Mutations in a minibinder against a Thermoplasma MoaD/ThiS family protein

The target is a MoaD/ThiS family protein from Thermoplasma.

Target sequence: MRIRIRVLSHFSSALGFDESSFSIGEGITFAELRSKLIEQFSAFVRPIEIGMYVNMKPVPDDYTMMDGDIVYVFPRSSTP

Starting binder sequence: MSIEDMSLAEIAQLGETFRRDPRRGERILRRRGVRSARELARIARRILRRRRGRMSPDDFYFLREVLDLIIRLYRRLEAQ

Here is the predicted structure of the unmutated complex.
């Protein structure tokens, strides 16, 4: 199935994209997806600094990802 | 009704509208009394000041980043 990742703020510069589509396995939970994404960010930011919302809302760790979901990635705790 | 009264969900949806159709986003902002990106930036600072501590930290950080996205998209529209 396919999802979209939208990277907000200065995180997009660090990753080199502000939106991209990915194929993922069916039945993957939000927690599993978060872990994969954090591995990609770990060279740039600490995991505690990374906020993730699905379809503009927080979701529980056991949320099963659905085709067409949009994951927003945004900085926590950074000061403007 | 002023943009300052919009919920996080409404502001996030406005961000999606702005991404897909900047001229429609501009029309929505003008109906709410916002005539420029500079004016929106001033109002956004007021929104963030008033809502800090009144929502979850993650909701606040997400709100901040969505407002910043809308401001940037509006500036890009003005530069065309």

Every structure and binding outcome described here is a computed prediction, not a measurement.

1. The starting binder is the first template, and this mutant has histidine in place of its Arg19, tyrosine in place of Asp58, methionine in place of Asp59 and leucine in place of Glu65. Computed binding goes down sharply. The original side chains form salt bridges with target Glu19 and Arg76 and hydrogen bonds with target Tyr53 and Ser9, respectively. Losing these polar links may be the cause, but the mutant cannot be placed reliably on the target.

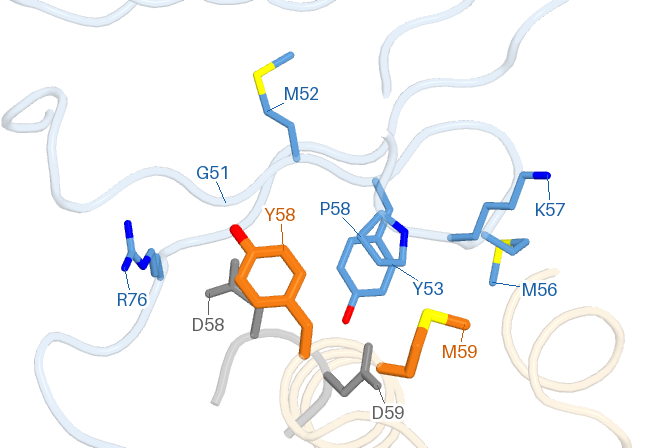
Tyrosine in place of binder Asp58 and methionine in place of Asp59, with old side chains gray, new ones orange and target residues, including Tyr53 and Arg76, blue. Only one of the repeated predictions is pictured each time, with dashes for its possible hydrogen bonds; the text follows the consensus of the predictions, so the two can differ.

2. Leucine in place of binder Phe62 is predicted to be very harmful. From helix 4, the phenylalanine ring lies against target Leu8, Tyr53, Met56, Tyr72 and Phe74, whereas leucine yields no dependable model of the complex. Leucine is also hydrophobic, so this patch probably needs the size and flat face of an aromatic ring.

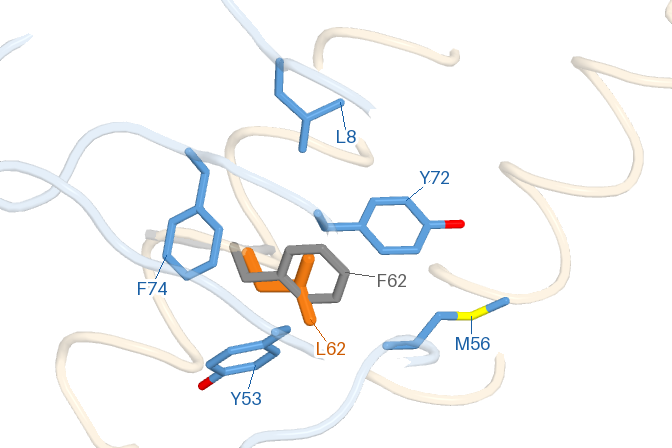
Leucine in place of binder Phe62, overlaid on the template's pose, with target Leu8, Tyr53, Met56, Tyr72 and Phe74.

3. The binder takes arginine in place of Glu16, valine in place of Asp58, glutamine in place of Glu65 and alanine in place of Arg72. It comes out far behind in the prediction, with its position on the target uncertain. Three acidic groups disappear, two of which pair with target Arg6 and Arg76 in the template. A poorer charge match is plausible, though no one mutation can be blamed.

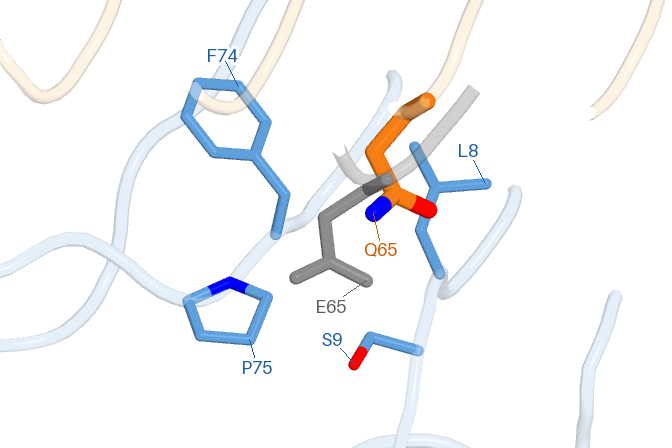
Glutamine in place of binder Glu65, with target Leu8, Ser9, Phe74 and Pro75.

4. This mutant has arginine in place of Ala9, glycine in place of Pro22, glutamate in place of Arg35 and aspartate in place of Leu69. It is a better predicted binder and becomes the template. Asp69 in helix 4 rests against target Leu8, which the leucine only grazes. Binder Arg9 brushes target Met56, while positions 22 and 35 have no consistent contact before or after. Binder Arg19 settles against target Arg6 and loses its salt bridge to target Glu19. These contacts do not reveal which mutation matters.

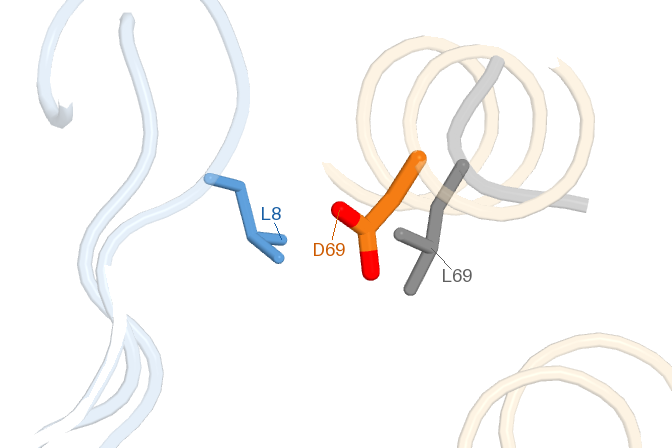
Aspartate in place of binder Leu69, with target Leu8.

5. With asparagine in place of Arg19 in binder helix 1, the modelled interaction gets stronger. The arginine holds a positive charge beside target Arg6; neutral asparagine keeps the packing there and hydrogen-bonds to target Glu19. Salt bridges also appear from binder Glu16 to target Arg4 and from binder Asp69 to target Arg6. Relief of charge repulsion probably lets these pairs form. Asn19 is carried forward.

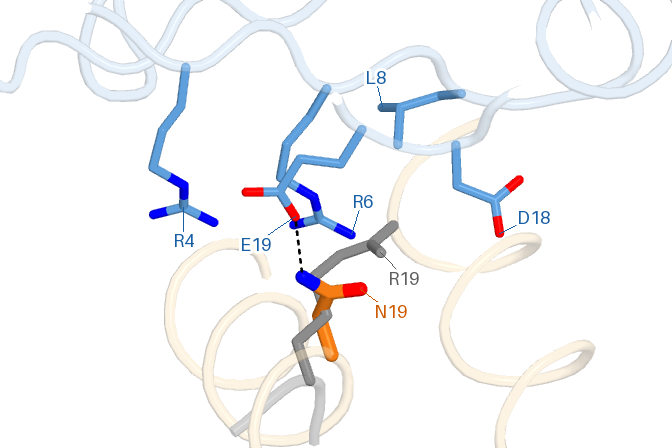
Asparagine in place of binder Arg19, with target Arg4, Arg6 and Glu19.

6. Glutamine in place of binder Arg9, proline in place of Glu16, glutamate in place of Asp59 and methionine in place of Phe62 together give a much poorer predicted binder. No trustworthy bound structure emerges. Proline cannot reproduce the salt bridges from Glu16 to target Arg4 and Arg6 and may distort helix 1. Methionine removes the ring at position 62, and the longer acid at 59 may upset hydrogen bonding to target Tyr53.

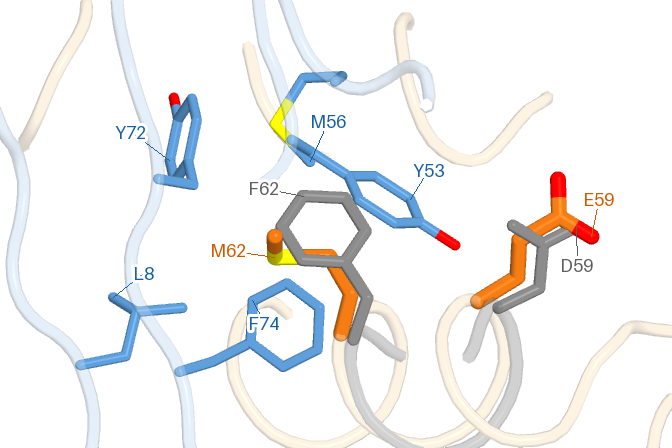
Methionine in place of binder Phe62 and glutamate in place of Asp59, with target Tyr53, Met56, Tyr72 and Phe74.

7. Tyrosine in place of Glu65 in binder helix 4 is predicted to be helpful. Both side chains sit against target Leu8, Ser9, Phe74 and Pro75. The hydrogen bond to target Ser9 gives way to one with the backbone of target Ser77, while binder Arg64 loses its own bond to that backbone. The ring likely covers this mostly nonpolar surface better than a carboxylate does, while still offering a polar tip. Tyr65 joins the template.

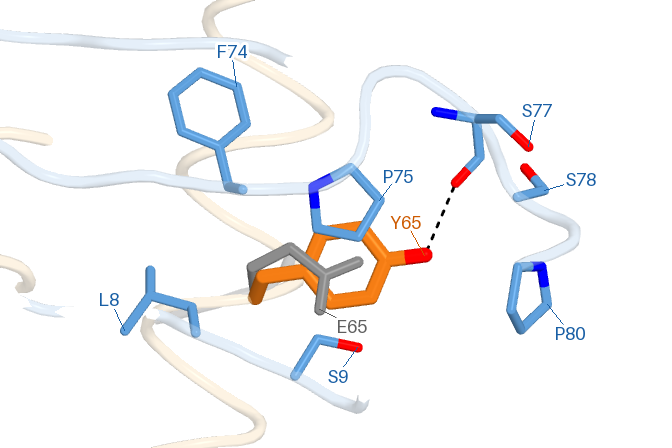
Tyrosine in place of binder Glu65, with target Leu8, Ser9, Phe74, Pro75 and Ser77.

8. Lysine in place of binder Arg52 leaves computed binding about the same. This loop position makes no lasting contact with the target in either form, and the positive charge is preserved. The template keeps its arginine.

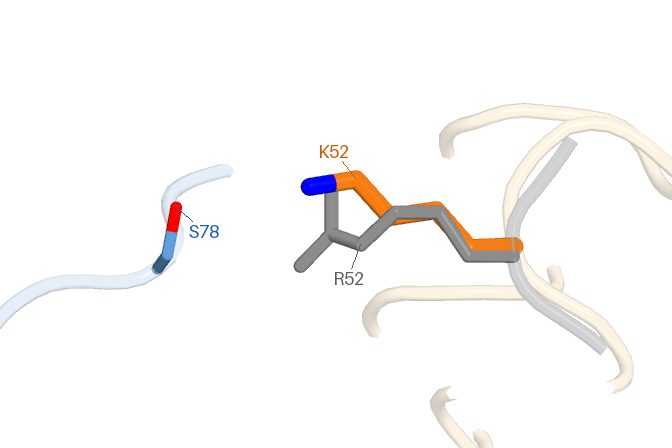
Lysine in place of binder Arg52, with target Ser78.

9. The binder receives methionine in place of Ala12, glutamate in place of Asp58, leucine in place of Asp59 and tryptophan in place of Tyr65. The modelled interaction gets much weaker, and the new contacts cannot be assigned with confidence. Leucine has no side-chain group to hydrogen-bond with target Tyr53, and tryptophan lacks the hydroxyl that presumably reaches the target Ser77 backbone. Extra bulk beside target Met56 could also contribute.

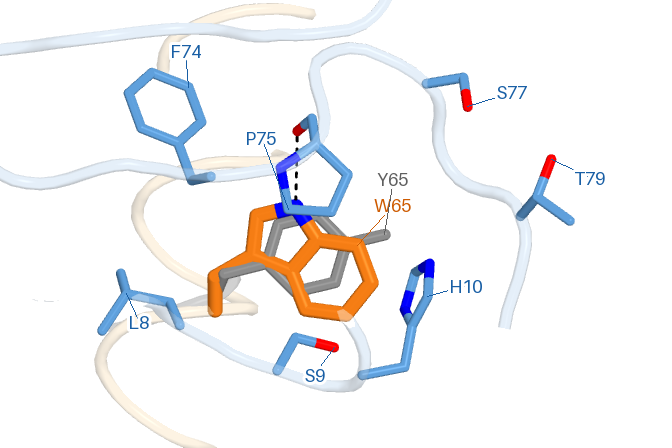
Tryptophan in place of binder Tyr65, with target Leu8, Ser9, Phe74, Pro75 and Ser77.

10. This mutant combines leucine in place of Ala12, glutamate in place of Asp58, glutamate in place of Tyr65 and serine in place of Asp69. Computed binding goes down steeply. Leu12 reaches target Tyr72 as well as Met56, and Glu58 keeps the salt bridge to target Arg76. Glu65 and Ser69 both hydrogen-bond to target Ser9, giving up the links to target Ser77 and Arg6. The binder also shifts, so that its Glu16 loses target Arg4 and its Asn19 loses target Arg6 and Glu19. The new contacts apparently cannot make up for this disrupted polar network.

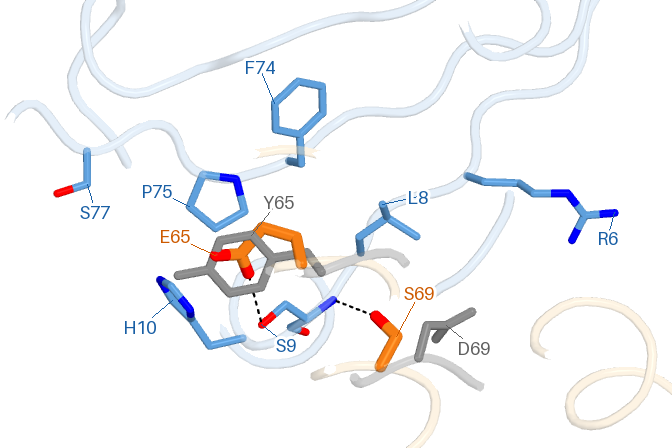
Glutamate in place of binder Tyr65 and serine in place of Asp69, with target Arg6, Leu8, Ser9 and Ser77.

11. With isoleucine in place of Ala12 in helix 1, the binder comes out far behind in the prediction. Alanine nestles against target Met56, but the isoleucine mutant finds no convincing way to dock. The likely reason is that the helix runs too close to the target here to accommodate a larger side chain.

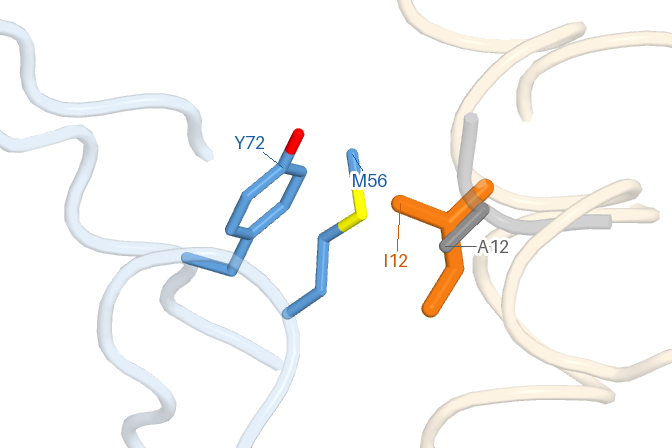
Isoleucine in place of binder Ala12, with target Met56 and Tyr72.

12. The binder mutations are methionine in place of Ala12, valine in place of Phe62, tyrosine in place of Val66 and valine in place of Asp69. The set is predicted to be very harmful. The binder moves on the target, with Met12 gaining target Tyr72 and Tyr66 lying against target Leu8 and Phe17. However, Val62 no longer reaches target Met56 or Tyr72, and Val69 cannot pair with target Arg6. Binder Glu16 and Asn19 lose the same partners as in mutant 10. Added hydrophobic contact seems a poor trade for these losses.

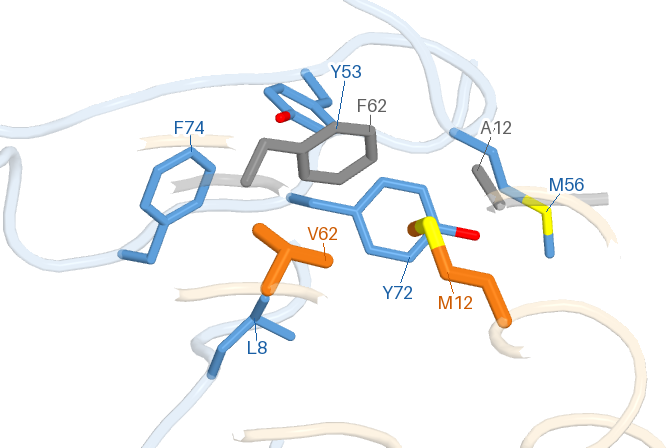
Valine in place of binder Phe62 and methionine in place of Ala12, with target Leu8, Tyr53, Met56, Tyr72 and Phe74.

13. Tryptophan in place of Glu16 in binder helix 1 is predicted to be harmless, with no clear gain. The salt bridges to target Arg4 and Arg6 go, but the indole spreads over both arginines and target Met56, Ile70 and Tyr72, and the residue's backbone hydrogen-bonds to that tyrosine. Nearby, binder Asn19 gains a hydrogen bond to target Arg6, and binder Gln13 leaves target Met56. Broad packing appears to roughly balance the lost charge pairing. The template retains Glu16.

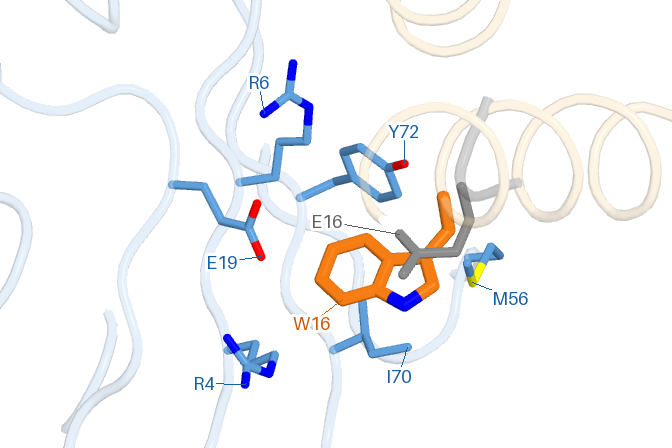
Tryptophan in place of binder Glu16, with target Arg4, Arg6, Met56, Ile70 and Tyr72.

14. A mutant with lysine in place of Arg20, glycine in place of Asp58, lysine in place of Arg72 and valine in place of Arg76 is a far poorer predicted binder. Its placement is unresolved. Of these four binder residues, only Asp58 is closely engaged in the template, touching target Tyr53 and forming a salt bridge with target Arg76. Glycine removes that side chain and may loosen helix 4, making it the main suspect, although it is not tested alone.

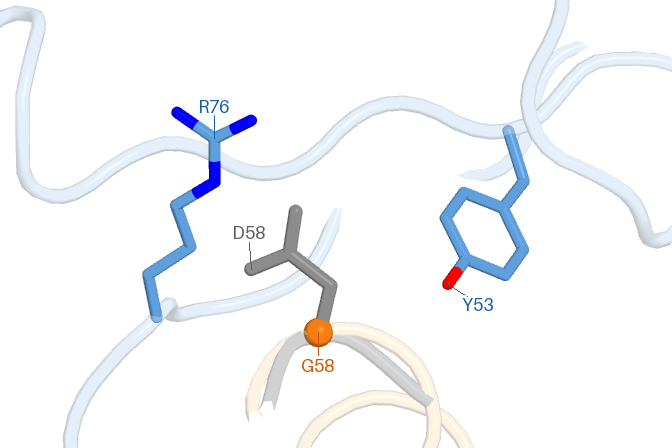
Glycine in place of binder Asp58, overlaid on the template's pose, with target Tyr53 and Arg76.

15. With arginine in place of binder Asn19, the modelled interaction gets far weaker. Positive charge returns beside target Arg6, and the hydrogen bond to target Glu19 disappears. So do the salt bridges from binder Glu16 to target Arg4 and from binder Asp69 to target Arg6. This mirrors mutant 5 and supports the inference that one like charge can disturb several neighbouring pairs.

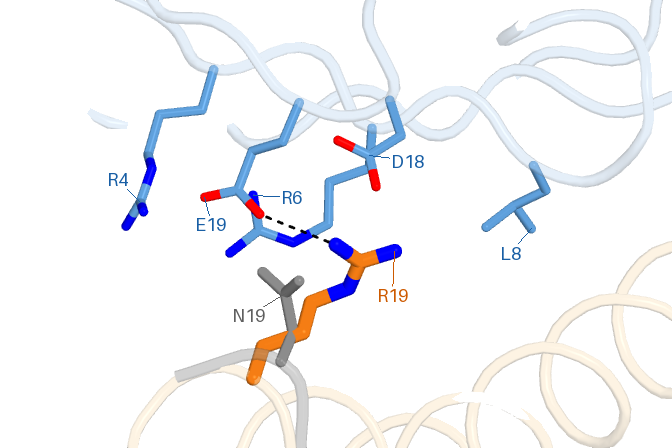
Arginine in place of binder Asn19, with target Arg4, Arg6 and Glu19.

16. The binder carries phenylalanine in place of Asn19, glutamate in place of Asp58, valine in place of Phe62 and glutamate in place of Tyr65. Computed binding goes down by a wide margin, and the complex is too uncertain to interpret. Both rings that cover target Leu8 and Phe74 are gone, along with the amide that bonds to target Glu19. Any of these losses could contribute.

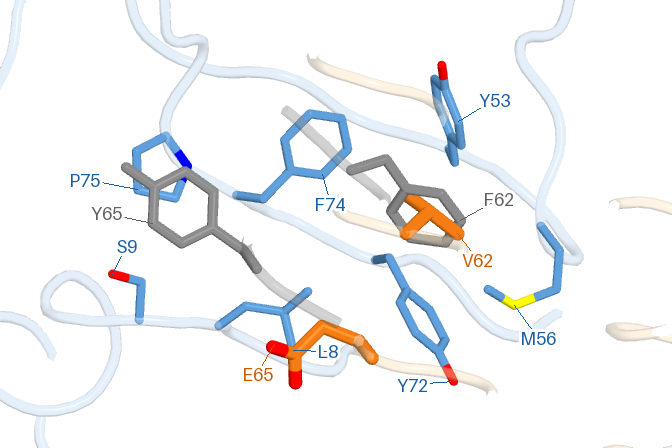
Valine in place of binder Phe62 and glutamate in place of Tyr65, with target Leu8, Tyr53, Phe74 and Pro75.

The best design is mutant 7, which comes out far ahead of the starting binder in the prediction and has a confidently modelled interface. It differs from the start by Arg9, Asn19, Gly22, Glu35, Tyr65 and Asp69.

Final binder sequence: MSIEDMSLREIAQLGETFNRDGRRGERILRRRGVESARELARIARRILRRRRGRMSPDDFYFLRYVLDDIIRLYRRLEAQ

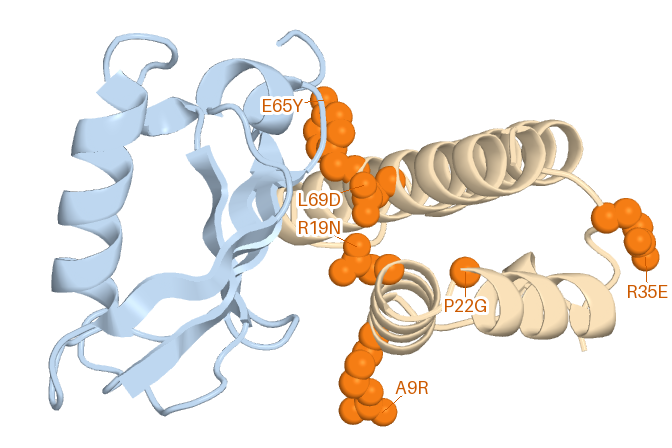
The whole final complex, with the target pale blue, the binder pale orange and side chains that differ from the start as orange spheres.

The predictions favor a binder whose helix 4 lays aromatic rings on the target's strands: phenylalanine at 62 over target Leu8, Tyr53, Tyr72 and Phe74, and tyrosine at 65 extending that cover while bonding to the target Ser77 backbone. Binder Tyr61, never mutated, packs alongside. Aspartates at binder positions 58, 59 and 69 engage target Arg76, Tyr53 and Arg6, respectively, although none is tested in isolation.

On binder helix 1, the predictions favor a small alanine at 12 against target Met56 and a neutral, hydrogen-bonding asparagine at 19. Position 16 accepts either glutamate, which pairs with target Arg4 and Arg6, or tryptophan, which lies across them. The changes to avoid for predicted binding are loss of the ring at 62, added bulk at 12 and arginine at 19.